# Editing a minibinder against a thioester hydrolase

The target was 1,4-dihydroxy-2-naphthoyl-CoA hydrolase from Pseudomonadota.

Target sequence: MQKRYFETSIEVRYRDTDSLGHVAAPVYYEYMLQVYLAFMHDLLDIPSDEKIPQIMGKTSCVYVAPVRYGDIVLVRSSVTRFGAKSLDVEYLMDSEGMDKRIATGSSSHVMFDYAANAPIQLSEDFKESVMRFQGSL

Starting binder: GLEDFVEEIERLREKFRKALKKVKRGEPGSDLRLANVRGKIQNAFRNSYRAFKKAGLEEEYRRYRRRFLDADDEEIPEFLEELIERVRELIRR

Structure prediction before any mutation:
Amino acid sequence: MQKRYFETSIEVRYRDTDSLGHVAAPVYYEYMLQVYLAFMHDLLDIPSDEKIPQIMGKTSCVYVAPVRYGDIVLVRSSVTRFGAKSLDVEYLMDSEGMDKRIATGSSSHVMFDYAANAPIQLSEDFKESVMRFQGSL
Amino acid sequence: GLEDFVEEIERLREKFRKALKKVKRGEPGSDLRLANVRGKIQNAFRNSYRAFKKAGLEEEYRRYRRRFLDADDEEIPEFLEELIERVRELIRR
């Protein structure tokens, strides 16, 4: 089975752009957060208004090409690594109009029990859900 | 509301069907355009969660969303047609 990605389509709003007419660097992190939340809610099968039992520890973004108001960006996401208590997520961002990769990102998350205020083990059920969805890391 | 969800899914079903034909013809850039339509359908599900919950249809929402995620591209137009019909029936209750 080929690797499957979780797909989110984002239309760049005027408010996303800076004085140069391009999406401002911080906004890419907002796109990644939106995608991450959608993806994890689906994988964990929890309501979108409930907390994800994970804490984001790190995010990064490599900026390849500028994107403008009205552009449509596909964000493809997948889990790329399982740790004992953590996971890494990848974001591949492509512009529909340019038919081109415009950015890539990554994030790392620690599994967390809010009631216990402590990290927890990454469950086998969760890993199975990821592999069932995407086929491979 | 749920009527807004149905209207959006109707529009996206047509877009998906047309985009899928272009992929089957091998048109340049068509794979990315089809993937964007899949992404918009996923957005529609996420944006409609509260409407389904308010209507007491949270379990139905989860089942339909799961079916969408599991569907092959060729299955999606028929699934969306079924989804439209079923949600309209649930609205009338």

All structures and binding effects here were computed, and none was tested by experiment.

## Step 1: Gln42Phe and Phe68Tyr

Binding was modeled for Gln42Phe with Phe68Tyr, which hurt it badly. In the binder's second helix, Gln42 had rested against target Phe6 and hydrogen-bonded to target Asp42, while Phe68, in the third, had no consistent partner. The variant could not be placed reliably on the target, and neither edit could be blamed individually.

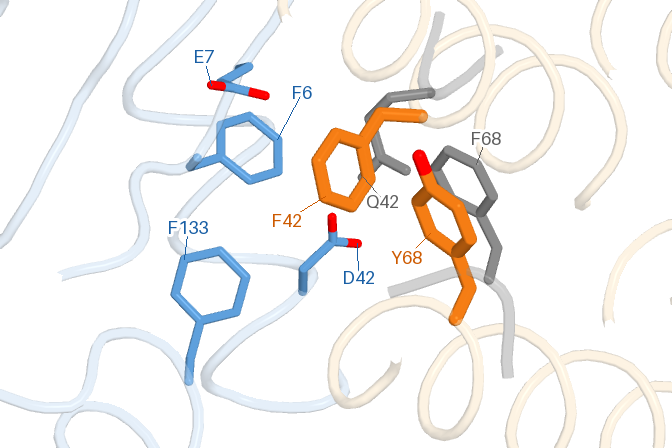
Gln42Phe and Phe68Tyr near target Phe6, Glu7, Asp42 and Phe133, with old side chains gray, new ones orange and target residues blue. Dashes in these pictures mark polar contacts in a single prediction; the text counts only contacts that most of the models share.

## Step 2: Leu32Lys

With Leu32Lys, predicted binding diminished sharply. This second-helix leucine had nestled against target Leu74, Asp94 and Glu96. Lysine formed salt bridges with target Asp94 and Asp99 but left Leu74 and Glu96, and binder Arg65 lost its bridge to target Asp45. Exposed charge pairs were probably poor compensation for hydrophobic packing.

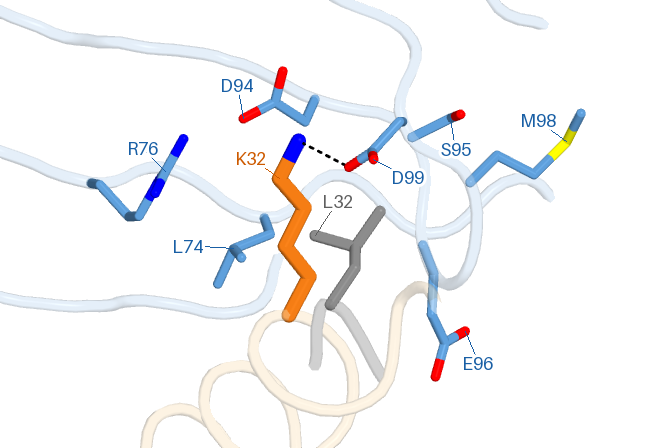
Leu32Lys beside target Leu74, Asp94, Glu96 and Asp99.

## Step 3: Lys15Arg and Val23Phe

When Lys15Arg and Val23Phe went into the binder, predicted affinity rose, and the variant became the working design. Both positions lay in the first helix, without lasting target contact before or after. Binder Lys40 switched from packing against target Ser9 to hydrogen-bonding with it, so any benefit was presumably indirect, and could have come from either edit.

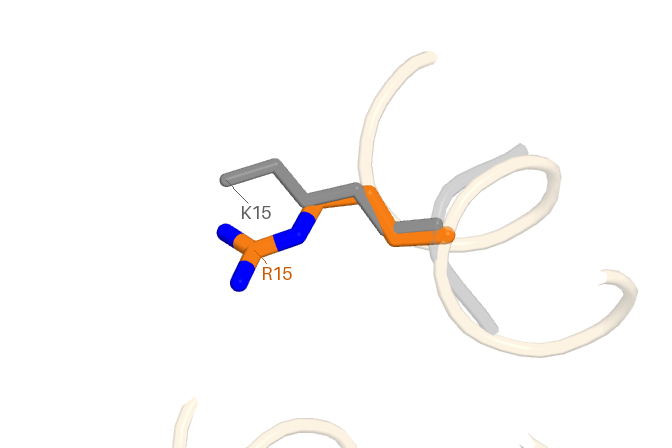
Lys15Arg, with no target residue close enough to draw.

## Step 4: Gly39Asn

The predicted outcome for Gly39Asn, relative to the working design, was a large loss. Gly39, in the second helix, had just grazed the target strand at Glu7, Thr8 and Ser9. Asparagine gave no dependable model of the complex, suggesting that this close approach left little room for a side chain.

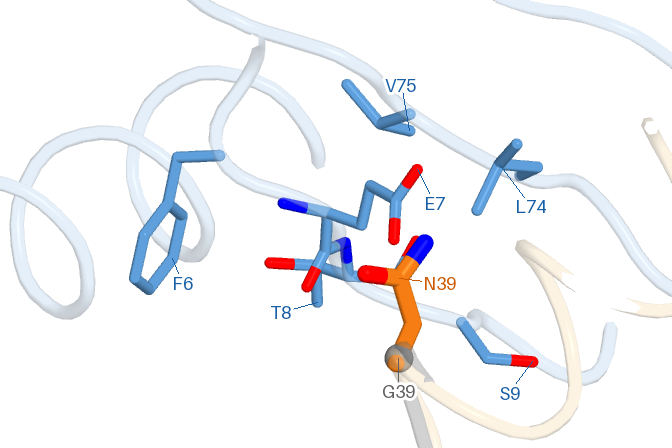
Gly39Asn overlaid on the earlier design's pose, beside target Glu7, Thr8 and Ser9.

## Step 5: Arg46Gln and Arg62His

Arg46Gln and Arg62His were evaluated together and greatly hurt predicted binding. Binder Arg46 had lain against target Ala38 and hydrogen-bonded to His41, while binder Arg62 had paired with target Asp45. No trustworthy placement emerged. Both replacements sacrificed reach and positive charge, either of which might have mattered.

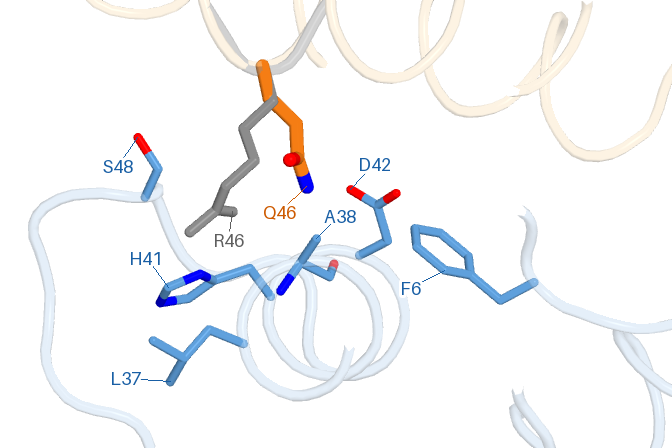
Arg46Gln overlaid on the earlier design's pose, near target Leu37, Ala38 and His41.

## Step 6: Arg33Ile and Gln42Asn

In the Arg33Ile and Gln42Asn mutant, modeled binding diminished. Isoleucine kept the arginine's contact with target Glu96. The shorter Asn42 left target Phe6 and hydrogen-bonded to the backbone of target Glu7, and binder Arg46 lost its bond to target His41. Those losses offered a plausible explanation, though the edits were not separated.

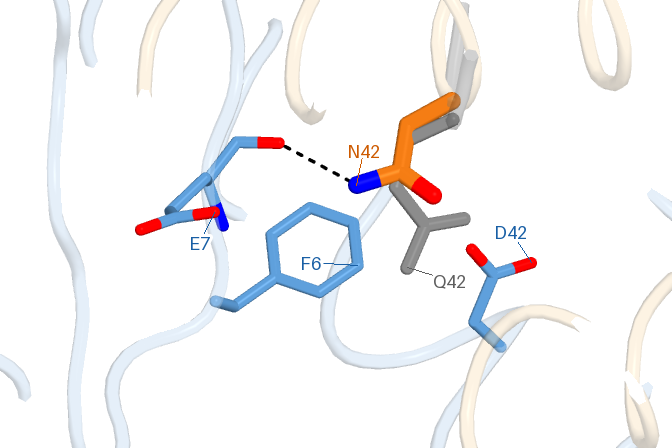
Gln42Asn near target Phe6, Glu7 and Asp42.

## Step 7: Arg50Ile

When Arg50Ile was introduced, predicted affinity fell. This second-helix arginine had no regular partner, and isoleucine only brushed target Asp49. The contacts explained little, although removing a positive charge near an acidic loop may have been unfavorable.

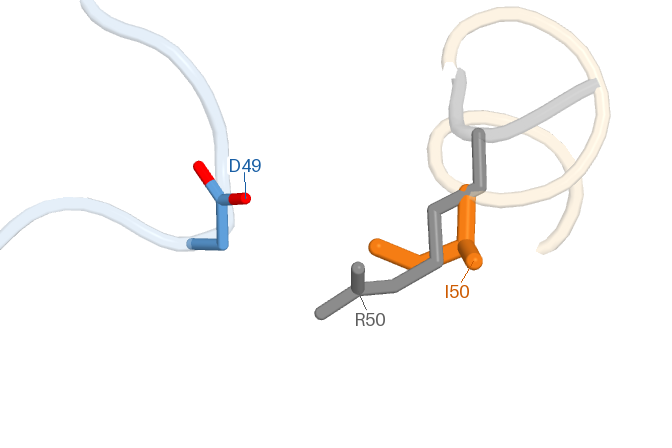
Arg50Ile near target Asp49.

## Step 8: Phe16Tyr

The computed outcome for Phe16Tyr was a gain, and the edit joined the working design. Neither ring engaged the target from this first-helix position. Elsewhere, binder Arg65 gained hydrogen bonds to target Ser48 and the His41 backbone, binder Tyr49 left target Pro47, and binder Glu58 approached the like-charged target Asp49. The added hydroxyl may have subtly shifted the helices.

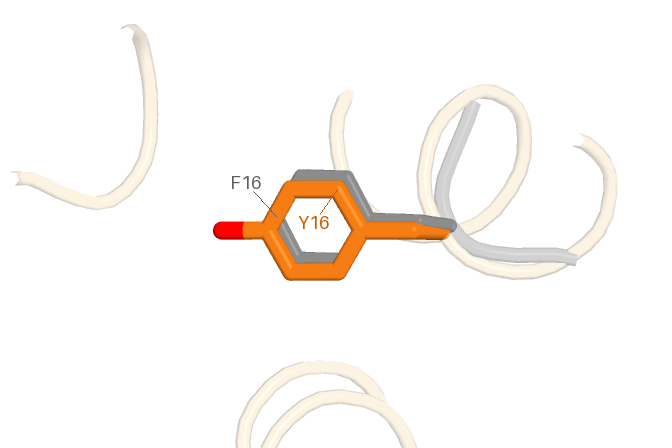
Phe16Tyr, with no target residue within drawing range.

## Step 9: Val37Thr and Gln42Ala

Binding was modeled for Val37Thr with Gln42Ala, which hurt it severely. Binder position 37 stayed off the interface, while Ala42 no longer reached target Phe6. Binder Arg38 lost its salt bridge to target Glu7, and binder Lys40 its bond to target Ser9. New polar links from binder Arg33 and Asn36 to target Glu96 apparently could not make up for a looser hold on the strand.

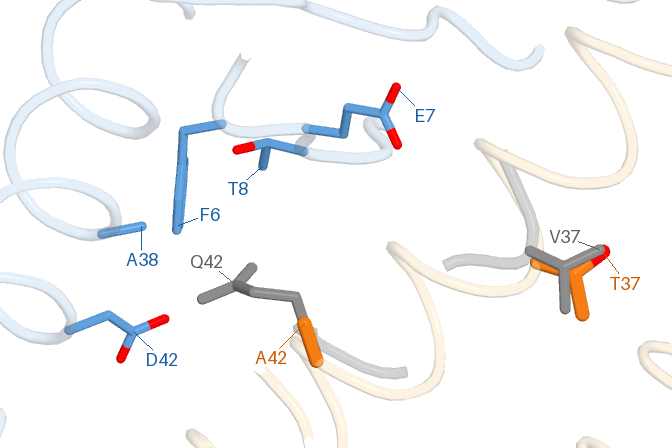
Gln42Ala and Val37Thr, with target Phe6, Glu7, Thr8, Ala38 and Asp42.

## Step 10: Asn36Arg and Arg65Lys

With Asn36Arg and Arg65Lys, predicted binding dropped steeply. Binder Asn36 had hydrogen-bonded to target Ser9 and fitted against Leu74 and Glu96. Binder Arg65 had bridged target Asp42 and Asp45 and bonded to Ser48 and the backbones of His41 and Ile46. The variant's position was uncertain. Arginine may have crowded the first site, or lysine may have been unable to sustain the second's network.

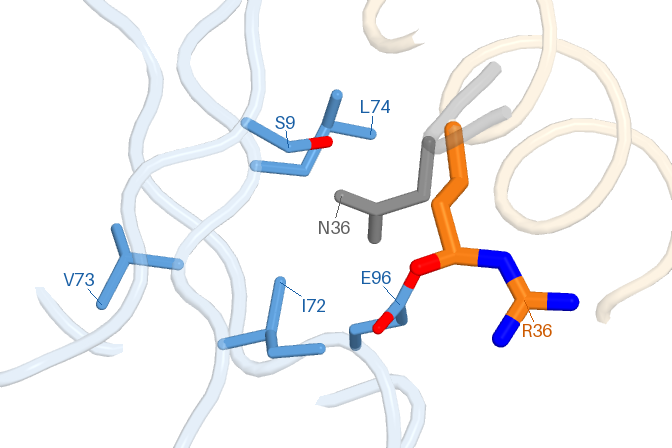
Asn36Arg among target Ser9, Ile72, Leu74 and Glu96.

## Step 11: Gly39Ala

When Gly39Ala went in, predicted affinity fell a long way. The new methyl pressed against target Glu7, Thr8 and Ser9, which glycine had only skimmed. Despite some gains elsewhere, binder Arg38 stopped packing against target Glu7 and binder Arg46 lost its bond to target His41. Together with the asparagine result, this suggested that even a small side chain disturbed how the helix sat.

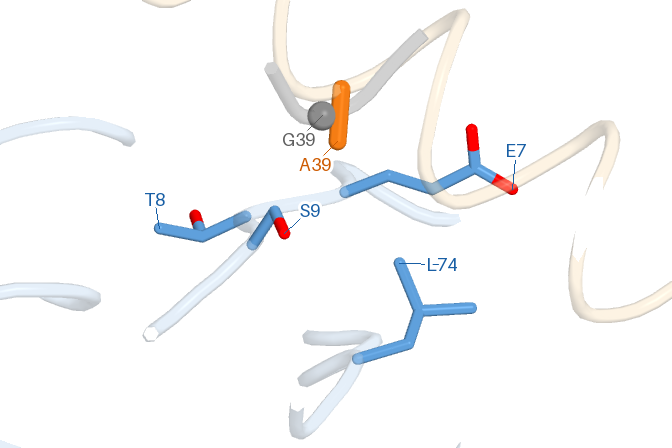
Gly39Ala beside target Glu7, Thr8, Ser9 and Leu74.

## Step 12: Asn43Tyr and Arg65Tyr

The predicted outcome for Asn43Tyr with Arg65Tyr was a heavy loss. Binder Asn43 had hydrogen-bonded to the backbone of target Ser9, and binder Arg65 had tied together the target's His41 to Ser48 stretch. The modeling settled on no convincing complex. Bulky, neutral rings seemed ill-suited to these polar jobs, though their separate effects were unknown.

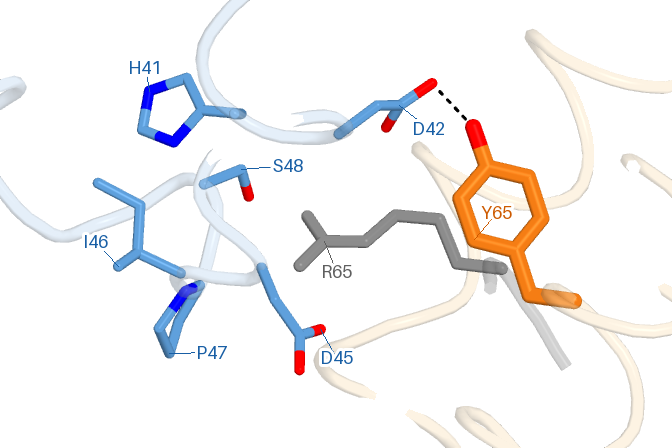
Arg65Tyr near target His41, Asp42, Asp45 and Ser48.

## Step 13: Arg38Lys and Lys40Trp

Arg38Lys and Lys40Trp, evaluated together, hurt predicted binding. Lys38 kept the packing and salt bridge with target Glu7 and no longer sat near the positive target Arg4. Trp40 exchanged a hydrogen bond to target Ser9 for packing against Ser9, Glu11 and Ile72. The broader contact brought no net benefit, and the cause of the decline was unclear.

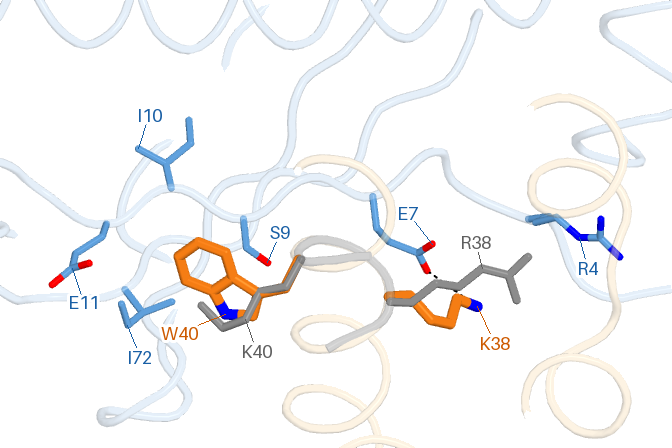
Lys40Trp and Arg38Lys, with target Arg4, Glu7, Ser9, Glu11 and Ile72.

## Step 14: Glu58Arg

In the Glu58Arg mutant, modeled binding diminished greatly. This third-helix glutamate had sat near target Asp49, so reversing its charge might have looked attractive, but arginine found no stable partner. Binder Tyr49 shifted toward target Pro47, losing its contact with Ser48 and its bond to Asp49. That rearrangement may have outweighed any relief from repulsion.

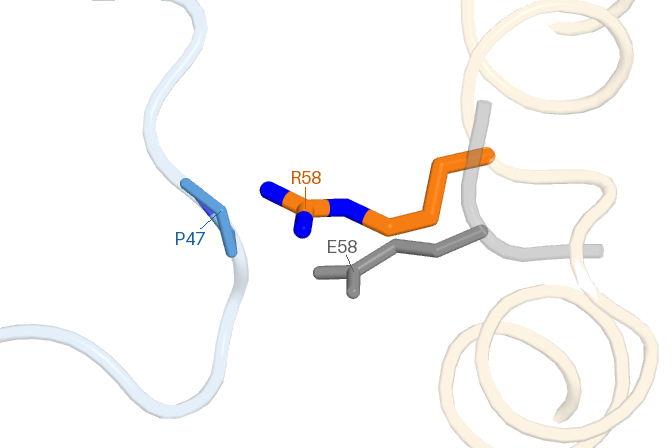
Glu58Arg near target Pro47.

## Step 15: Arg38Lys

When Arg38Lys was introduced alone, predicted affinity fell sharply. Lysine retained the salt bridge to target Glu7 but not arginine's packing there, and binder Tyr49 lost its hold on target Ser48 and Asp49. Charge alone seemed insufficient. The milder loss in step 13, where the Glu7 packing survived, suggested that Trp40 had partly cushioned this edit.

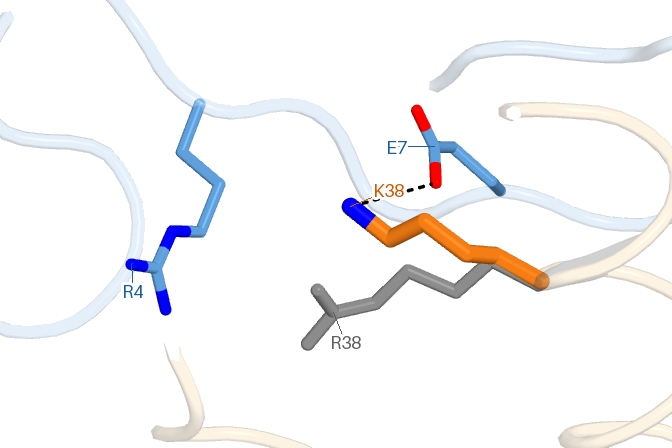
Arg38Lys near target Arg4 and Glu7.

## Step 16: Ala35Thr

The computed outcome for Ala35Thr was a large loss. Ala35, one helical turn from binder Gly39, had fitted against target Leu74. With threonine, no reliable binding arrangement was found. Its branched, polar side chain was probably a poor match for a snug hydrophobic contact.

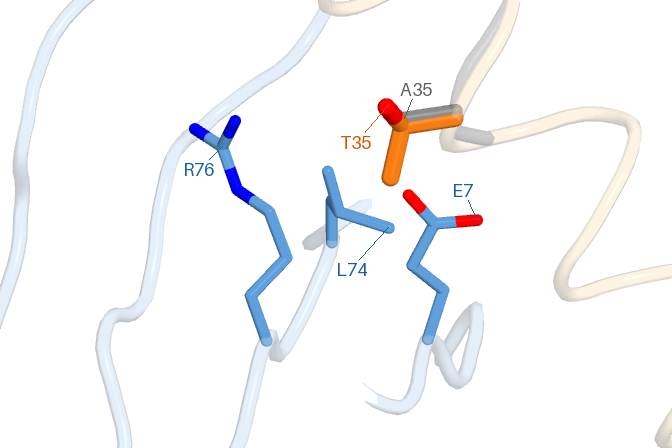
Ala35Thr overlaid on the earlier design's pose, near target Glu7, Leu74 and Arg76.

## Step 17: Gln42Glu

Binding was modeled for Gln42Glu, which hurt it substantially. Glutamate had nearly the shape of the glutamine resting on target Phe6, yet the variant could not be positioned with confidence. A negative charge near target Glu7 and Asp42 was the likely problem. The earlier neutral replacements, all paired with other edits, hinted that size mattered too.

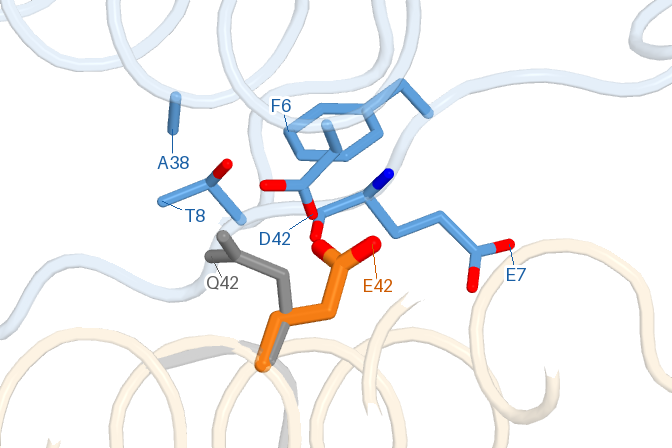
Gln42Glu overlaid on the earlier design's pose, near target Phe6, Glu7 and Asp42.

## Step 18: Asp70Leu

With Asp70Leu, predicted binding improved, and the edit was kept. At the end of the third helix, aspartate had only grazed target Arg4. Leucine packed against target Phe133 and made a backbone hydrogen bond with Arg4. Binder Glu58 and Arg62 gained packing against target Pro47 and Ile46, respectively, and binder Arg66 bonded to target Ser129, although binder Arg65 lost its bridge to target Asp45. Covering the aromatic ring plausibly helped seat this helix.

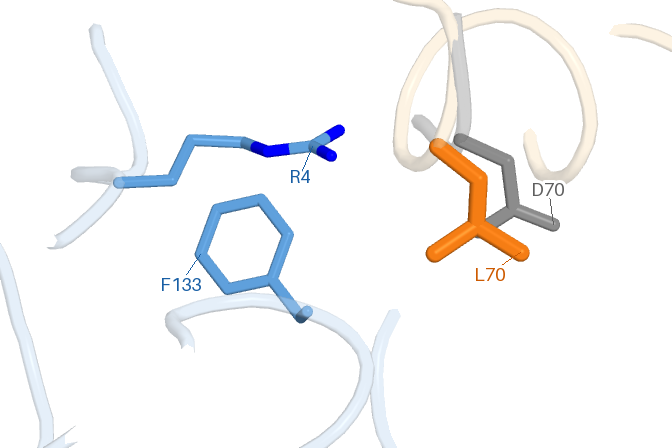
Asp70Leu beside target Arg4 and Phe133.

## The resulting design

The best design carried Lys15Arg, Phe16Tyr, Val23Phe and Asp70Leu. Its predicted binding was far better than that of the starting binder, and its interface was modeled with confidence.

Final binder: GLEDFVEEIERLRERYRKALKKFKRGEPGSDLRLANVRGKIQNAFRNSYRAFKKAGLEEEYRRYRRRFLLADDEEIPEFLEELIERVRELIRR

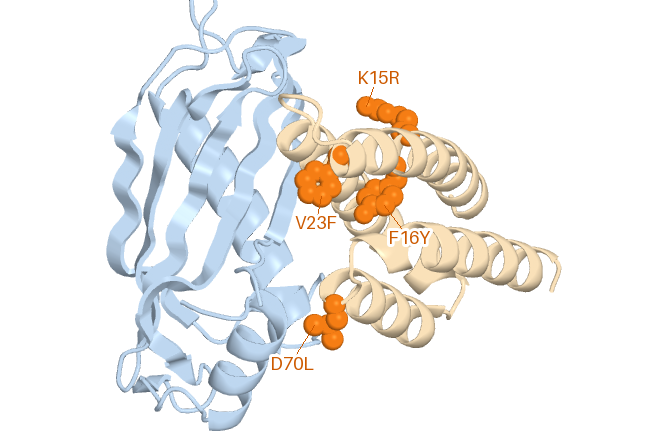
The final complex, with the target pale blue, the binder pale orange and side chains that differ from the start shown as orange spheres.

## What this target wants

The predictions favored a second helix lying close against the target: hydrophobic Leu32 and small Ala35 against target Leu74, glycine at 39 beside the strand, Arg38 on target Glu7, and neutral Gln42 on target Phe6. Binder Asn36 and Asn43 supplied compact hydrogen-bonding groups for target Ser9, and Arg46 reached target His41, though these were changed only in paired edits.

On the third helix, the favored designs held Arg62 and Arg65 against target Asp45 and Asp42, again without isolated tests, and Leu69 and Leu70 against target Phe133. First-helix edits away from the interface also improved predicted binding.

The models argued against added bulk at binder positions 35 and 39, an acid at 42, and lysine at 32 or 38. They also disfavored isoleucine at 50 and arginine at 58. A new salt bridge or extra contact was no assurance of a predicted gain when the existing fit was disturbed.